# A nanobody against a UPF0102 protein, swap by swap

An arginine stood out on this target's strands, offering both a charged tip for a salt bridge and a long stem to pack against. Around it lay hydrophobic and polar side chains, bordered by helices and loops. The target was UPF0102 protein GCM10011369_26680 from Echinimonadaceae, or possibly one domain of it.

Target sequence: MKKTGDHYEQLALDYLRRQGLSLVTQHFRKGHWEIDLIMREQDTLVFVEVKYRSQKGYGGAEYALSQAQISRLRRTAQYFLQTQQLKEHQTACRFDLLAVDGQGNEQQISWLKNAF

Starting nanobody: QVQLVESGGGLVQPRGSLRLSCAASGFTSSIIQTSWYRQAPGKEREMVSTILRVGGNTNYSDSVKGRFTISRDNAKNTVYLHMNSLKPEDTAVYYCNAFAGGREPWGQGTQVTVSS

This is the structural model for those sequences.
Amino acid sequence: MKKTGDHYEQLALDYLRRQGLSLVTQHFRKGHWEIDLIMREQDTLVFVEVKYRSQKGYGGAEYALSQAQISRLRRTAQYFLQTQQLKEHQTACRFDLLAVDGQGNEQQISWLKNAF
Amino acid sequence: QVQLVESGGGLVQPRGSLRLSCAASGFTSSIIQTSWYRQAPGKEREMVSTILRVGGNTNYSDSVKGRFTISRDNAKNTVYLHMNSLKPEDTAVYYCNAFAGGREPWGQGTQVTVSS
Repeated sequence: MKKTGDHYEQLALDYLRRQGLSLVTQHFRKGHWEIDLIMREQDTLVFVEVKYRSQKGYGGAEYALSQAQISRLRRTAQYFLQTQQLKEHQTACRFDLLAVDGQGNEQQISWLKNAF
Repeated sequence: QVQLVESGGGLVQPRGSLRLSCAASGFTSSIIQTSWYRQAPGKEREMVSTILRVGGNTNYSDSVKGRFTISRDNAKNTVYLHMNSLKPEDTAVYYCNAFAGGREPWGQGTQVTVSS
């Protein structure tokens, strides 16, 4: 069963594809931990966290990830590299945040590259 | 280098089924992920489905979920797209694409036409 956030992850995926990125996989899991989108921009693997908010707030602080979330995402990304037999020091990687605000036709997307 | 060749396209009636094949040759161990894309006349190329070579994780666009199945046979270096319940709007040129060793090879495309 797909979670409520799967709709917003699809919006994020469609947006990133229009920006020229290609999907590698979504919902990559290690145990209970998950990376929403793993994308590719040329030779760079881009690990994307998608955040959704039903109404727009002020400032970027509402999209900040805790240190625990960052550590979890980084460890899950390392696991992905290991499963694909990729060496971390030889693989260009980036961690992005993609924020979706609003609903319906009023949605706004903010793409924060190298956010963590 | 990796080369990709699609096959299996053709003319089919609505609600029919078709299986596309994407045969990979060359340095196929470098393949991380294989995808099917499609492009209908007058539209942008869109992702249909993806599969990881290691682990076999799959992803589908919303327009094909429940109707199309991607699978792989690593011994034959071939990825399949099983298309069921075909609709006229599935009419497109279908392309195979891979993420392989820092490169993104594409196949030549195979035409799928679903009669109206």

All structures and outcomes below were computed rather than measured, and real binding may differ. Numbering is sequential along each chain, not by an antibody scheme.

The arginine, target R40, initially formed a salt bridge with E104 in the binder's CDR3 loop, while binder F99 rested against target R40 and L45. CDR1 reached target L23, V24, Q84 and L86, and CDR2 met target L23, T25, Q26 and Q84. Each step was made from, and compared with, the best design so far, called the reference.

## Step 1: F99→W

Following F99→W, the binder was predicted to bind much more strongly. This CDR3 residue kept its packing against target R40 and L45 and added a hydrogen bond to target D43. Tryptophan has a ring NH that phenylalanine lacks, and the new bond plausibly outweighed the loss of binder E104's packing on R40. The swap was carried forward.

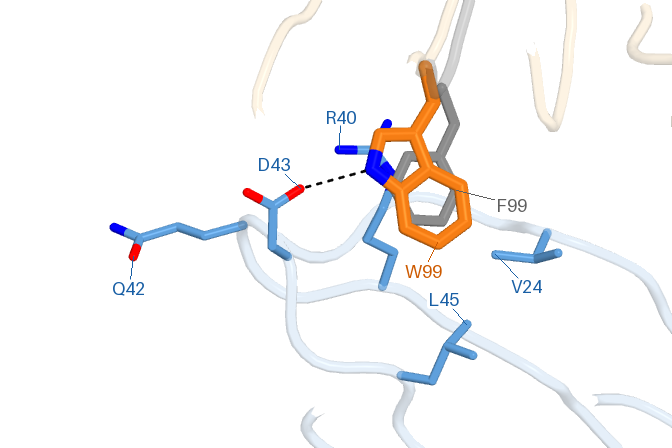
F99→W near target R40, D43 and L45, with the old side chain gray, the new one orange and target residues blue. The close-ups each come from a single predicted structure, whose polar contacts are dashed; only those that persist from model to model count as bonds in the text.

## Step 2: L52→V/V54→T/G102→K

When the binder took on L52→V/V54→T/G102→K, its predicted engagement was severely impaired. In CDR2, L52 had grazed target V24, T25, F80 and Q84, and the V54 backbone had hydrogen-bonded to Q84. In CDR3, the G102 backbone had bonded to target D43. The variant could not be placed reliably, and no single swap could be blamed.

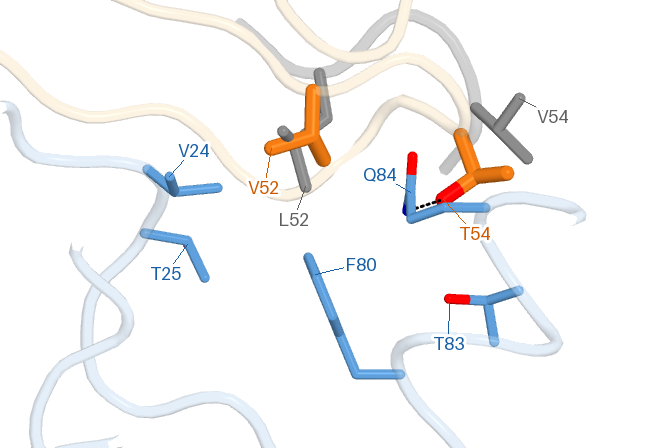
L52→V/V54→T near target V24, T25, F80 and Q84.

## Step 3: L52→F

The computed effect of L52→F on binding was strongly unfavorable. Leucine's light contact with target V24, T25, F80 and Q84 gave way to a complex with no dependable arrangement. Light contact need not mean spare room, and a rigid aromatic ring may not have fitted between strand and helix.

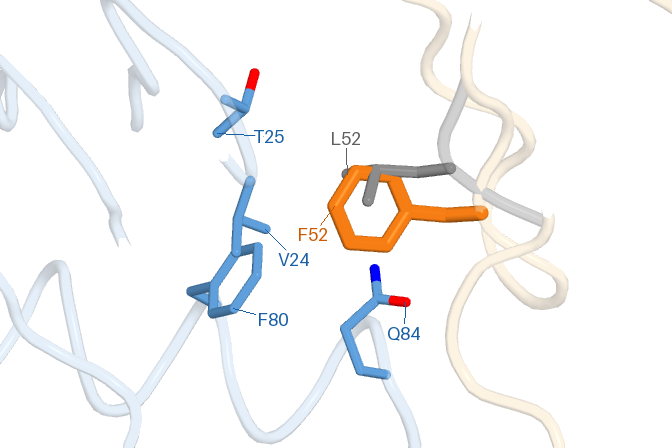
L52→F among target V24, T25, F80 and Q84.

## Step 4: Q33→V

The Q33→V variant seemed, in prediction, to bind more strongly than the reference. This CDR1 glutamine had hydrogen-bonded to the backbone of target L23 and V24, whereas valine simply packed against V24. Burying an amide costs it its bonds to water, so a compact hydrophobic contact may have been the better bargain. The reference now carried V33 and W99.

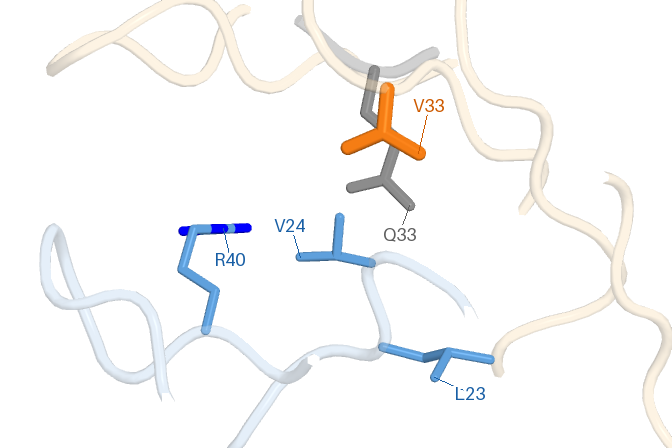
Q33→V beside target L23, V24 and R40.

## Step 5: R53→K/N57→S/G102→A

Where R53→K/N57→S/G102→A was made, predicted affinity fell sharply. Binder position 53 lost a faint contact with target Q85, position 57 still brushed target T25 but no longer F28, and position 102 still grazed target D43. These small changes did not explain so large a drop.

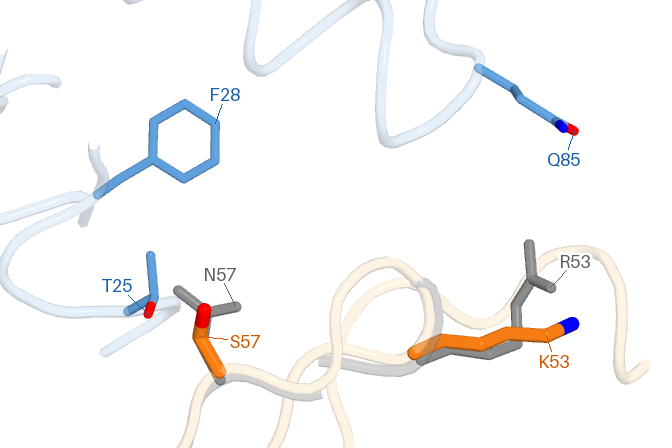
R53→K/N57→S near target T25, F28 and Q85.

## Step 6: L52→Y/R53→L/V54→L

Following L52→Y/R53→L/V54→L, modelled binding was far weaker. In the reference, L52 lay against target V24 and T25, R53 skimmed target Q85, and the V54 backbone bonded to target Q84. With all three CDR2 residues replaced, no trustworthy pose emerged, and their effects could not be separated.

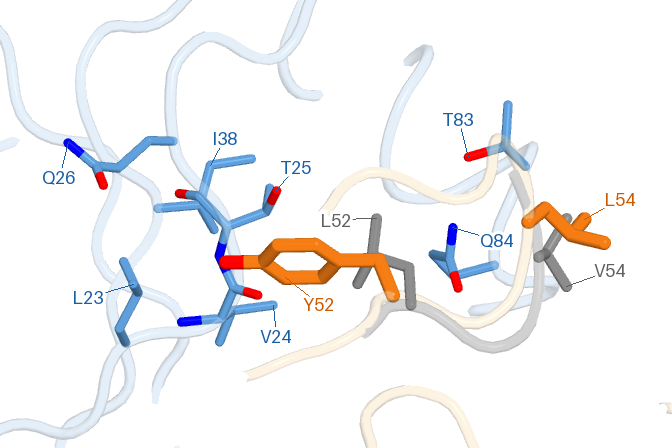
L52→Y/V54→L laid onto the reference pose, near target V24, T25 and Q84.

## Step 7: L52→Y

When the binder took on L52→Y alone, its expected engagement was badly impaired. Leucine had packed against target V24 and T25, but the tyrosine variant found no convincing placement. As with phenylalanine, the ring was probably too bulky.

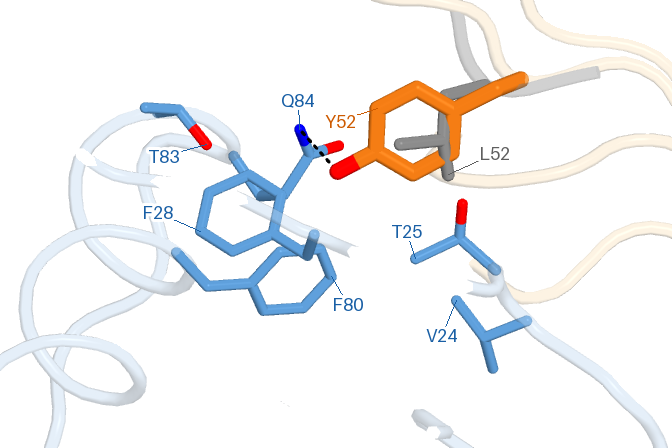
L52→Y among target V24, T25, F28 and F80.

## Step 8: V33→F/V54→N/W99→L

The predicted effect of V33→F/V54→N/W99→L was highly unfavorable. The swaps touched all three binder loops: V33 had rested on target V24, V54 had bonded to target Q84, and W99 had covered target R40, D43 and L45. The resulting pose was too uncertain to interpret.

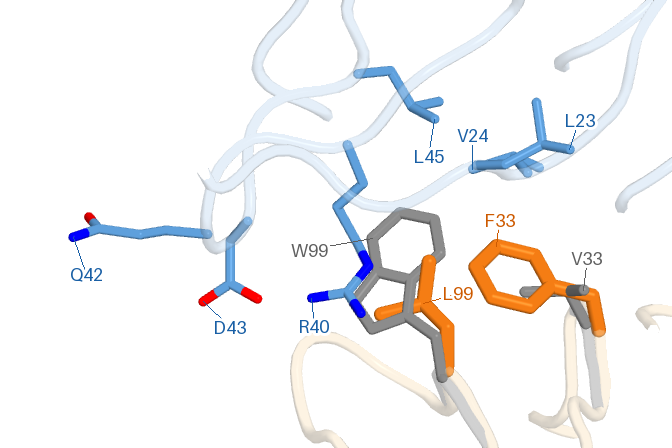
V33→F/W99→L laid onto the reference pose, near target V24, R40, D43 and L45.

## Step 9: G102→L

The G102→L variant appeared in the computation to bind less strongly than the reference. Glycine had only brushed target D43, while leucine packed against it. Binder N59 lost its hydrogen bond to target Q26, and framework D62 lost contact with target Q10. A greasy side chain is a poor partner for a carboxylate, and its bulk may also have shifted the binder.

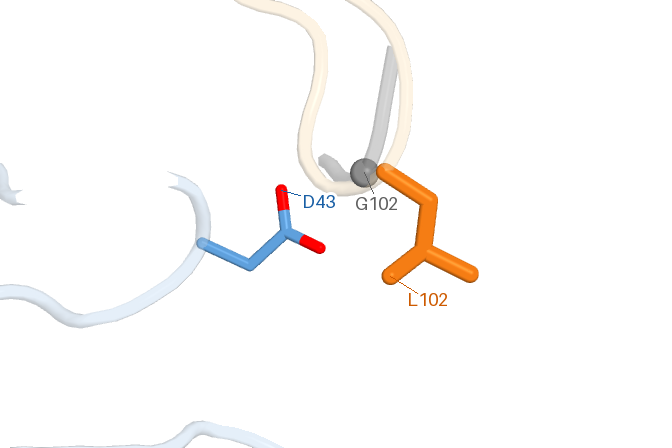
G102→L beside target D43.

## Step 10: V54→G

Where V54→G was made, computed affinity slipped. Position 54 lost its backbone bond to target Q84, perhaps because glycine loosened the loop. Binder L52, R53 and N57 gained contacts with target F28, Q84 and T25, respectively. However, binder N59 lost its packing on target L23 and its bond to Q26, and binder D62 left target Q10.

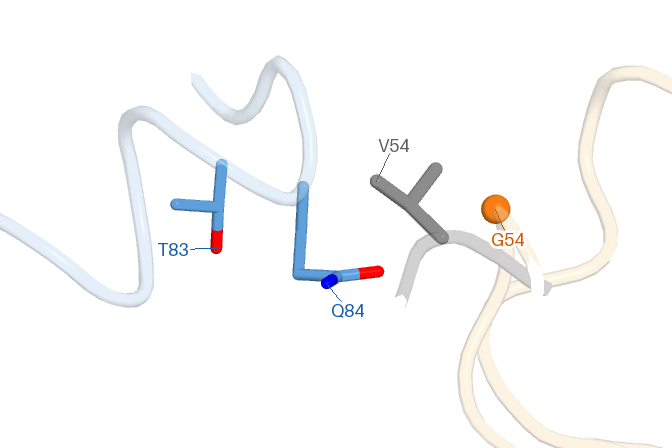
V54→G beside target T83 and Q84.

## Step 11: N59→Y

Following N59→Y, the binder was predicted to bind about as strongly as before. This CDR2 asparagine had hydrogen-bonded to target T25 and Q26. Tyrosine bonded to target Q10 instead, and extended the packing on L23 and Q26 to L13. Binder N57 picked up bonds to target T25 and the Q26 backbone, while framework M47 met target L23. Gains and losses apparently balanced, and the reference kept N59.

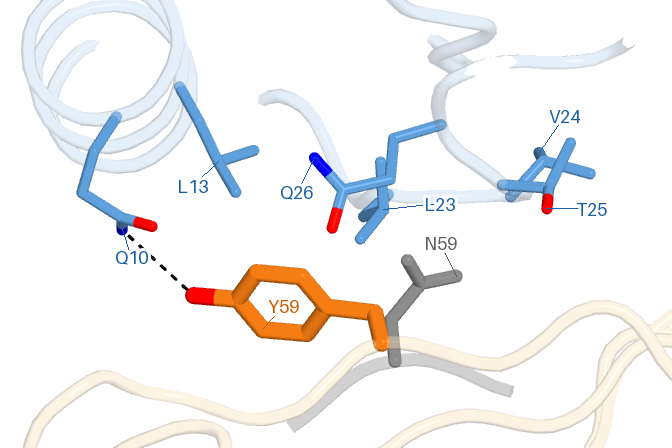
N59→Y near target Q10, L13, L23 and Q26.

## Step 12: V33→M

When the binder took on V33→M, its modelled engagement was greatly impaired. Valine had sat against target V24, but methionine merely skimmed L23, V24 and R40. Despite new hydrogen bonds elsewhere, binder I32 lost its packing on target Q84, and binder L52 and N59 lost their holds on target T25. The longer side chain may have unseated its neighbors.

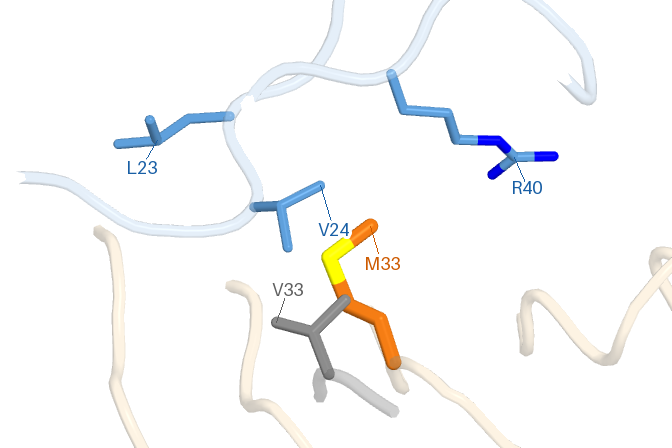
V33→M beside target L23, V24 and R40.

## Step 13: V54→Q

The expected effect of V54→Q on binding was unfavorable. Glutamine kept the backbone bond to target Q84 and added packing on T83 and Q84, while binder L52 and N57 also gained contacts. Yet, as with glycine, binder N59 lost interactions with target L23 and Q26, and binder D62 with target Q10. Valine may have suited the seating of the whole loop better.

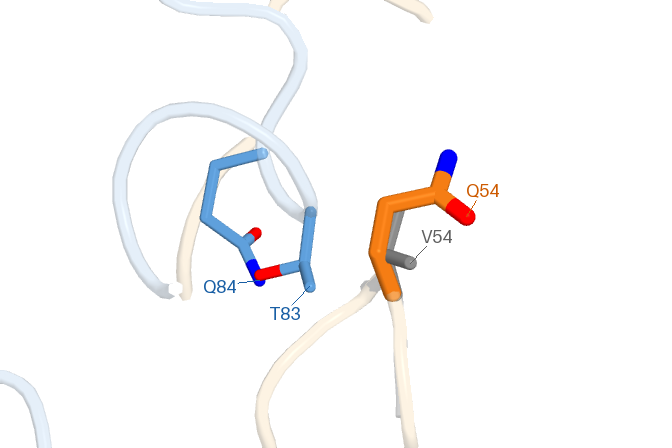
V54→Q beside target T83 and Q84.

## Step 14: T50→I

The T50→I variant seemed, by prediction, to bind far less strongly than the reference. This CDR2 threonine had lightly touched target L23 and V24. Isoleucine packed on L23, and binder L52 and V54 gained packing on target Q84 and T83, but binder N59 and D62 lost contacts with target T25, Q26 and Q10. A larger, nonpolar group may have been ill suited to the strand's polar backbone.

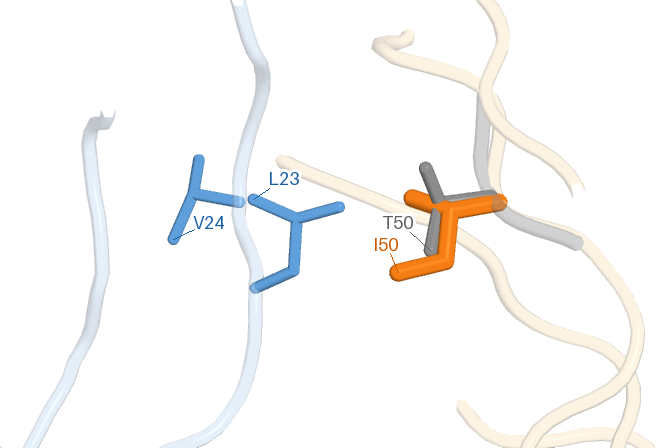
T50→I beside target L23 and V24.

## Step 15: N59→K

Where N59→K was made, predicted affinity dropped steeply. Lysine kept the contacts with target L23 and Q26 but exchanged the hydrogen bond to T25 for one to Q10. Binder D62 left Q10, and binder N97 gained a bond to target R40. The contacts alone did not explain the size of the loss, though partly burying a charge may have contributed.

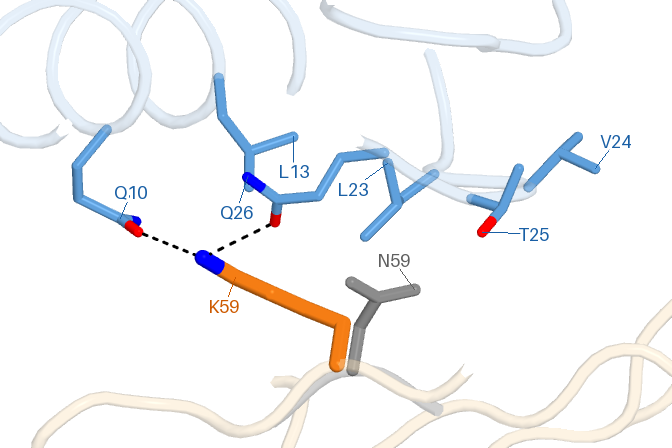
N59→K near target Q10, L23, T25 and Q26.

## Step 16: N59→D

Following N59→D, computed binding was weaker. Aspartate still packed against target L23 and Q26 and bonded to the Q26 backbone, but the bond to T25 disappeared. It resembles asparagine in shape, so the charge or the missing amide donor was the likely cost.

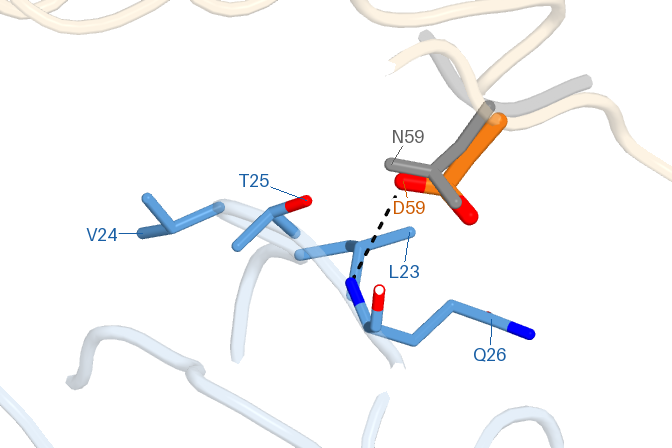
N59→D near target L23, T25 and Q26.

## Step 17: T50→N/N59→F/E104→D

When the binder took on T50→N/N59→F/E104→D, its predicted engagement was enhanced. Binder N50 hydrogen-bonded to the backbone of target L23 and V24, residues that threonine had only grazed. An amide can both donate and accept such bonds, which suits an exposed strand.

Binder F59 gave up asparagine's hydrogen bonds but lay against target L13, L23 and Q26. As in step 11, binder N57 bonded to target T25 and the Q26 backbone, and binder M47 met L23. The shorter D104 kept the salt bridge to target R40 without glutamate's packing. No swap could be credited alone, and all three were carried forward.

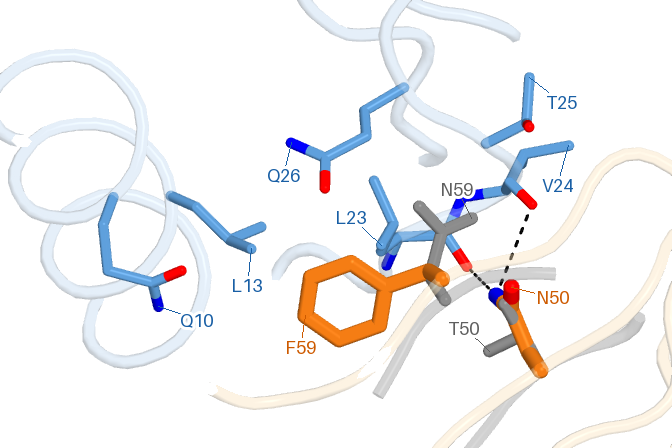
T50→N/N59→F near target L13, L23, V24 and Q26.

## Step 18: L52→A/V54→N/G102→P

The modelled effect of L52→A/V54→N/G102→P was strongly unfavorable. Binder L52 had packed against target T25 and F80, V54 had engaged target T83 and Q84, and the G102 backbone had bonded to target D43. Alanine removes packing surface and proline constrains the backbone, but with three swaps and no reliable pose, the cause remained open.

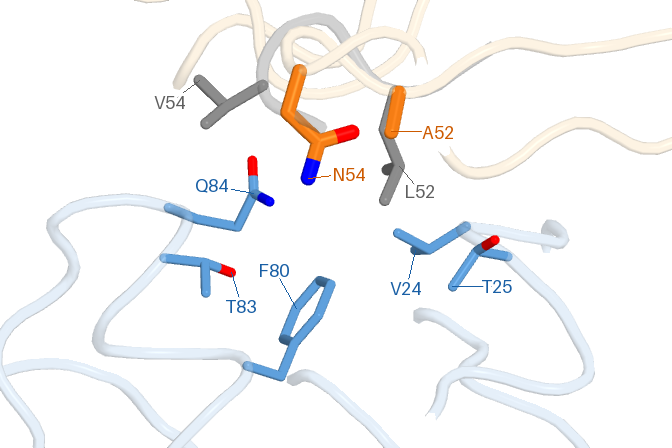
L52→A/V54→N laid onto the reference pose, near target T25, F80, T83 and Q84.

## The resulting design

The best design came from step 17 and carried Q33→V/T50→N/N59→F/F99→W/E104→D. It was predicted to bind far better than the start, with a confidently modelled interface.

Final sequence: QVQLVESGGGLVQPRGSLRLSCAASGFTSSIIVTSWYRQAPGKEREMVSNILRVGGNTFYSDSVKGRFTISRDNAKNTVYLHMNSLKPEDTAVYYCNAWAGGRDPWGQGTQVTVSS

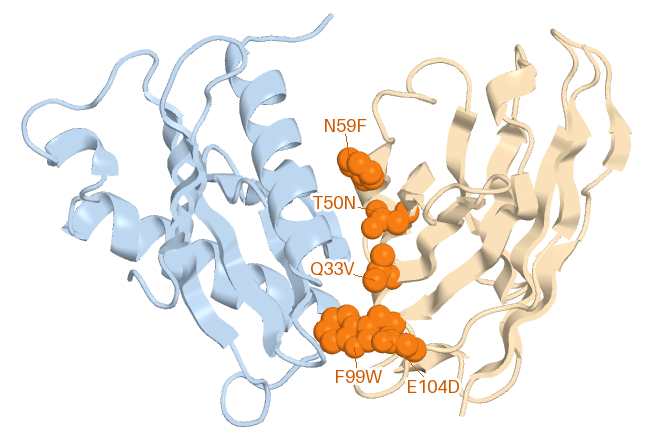
The whole final complex, with the target pale blue, the binder pale orange and side chains that differ from the start as orange spheres.

## What this target wants from a binder

Around target R40, the predictions favored tryptophan at binder position 99, where it could both pack and hydrogen-bond to target D43. An acidic residue at 104 supplied the salt bridge, and glycine fared best at 102.

Along the target strand from L23 to Q26, they favored a compact valine at binder position 33. The best design also paired hydrogen-bonding asparagines at 50 and 57 with phenylalanine at 59, although N50 and F59 were tested only together with D104. Toward the target helix bearing F80 and Q84, the original L52 and V54 were preferred, while binder I32, never varied, packed against target Q84 and L86.

The predictions argued against aromatic rings at binder position 52, methionine at 33, isoleucine at 50, glycine or glutamine at 54, leucine at 102, and either charge at 59. Added local packing often came with losses elsewhere, so they favored side chains that fitted without unseating the rest of the interface.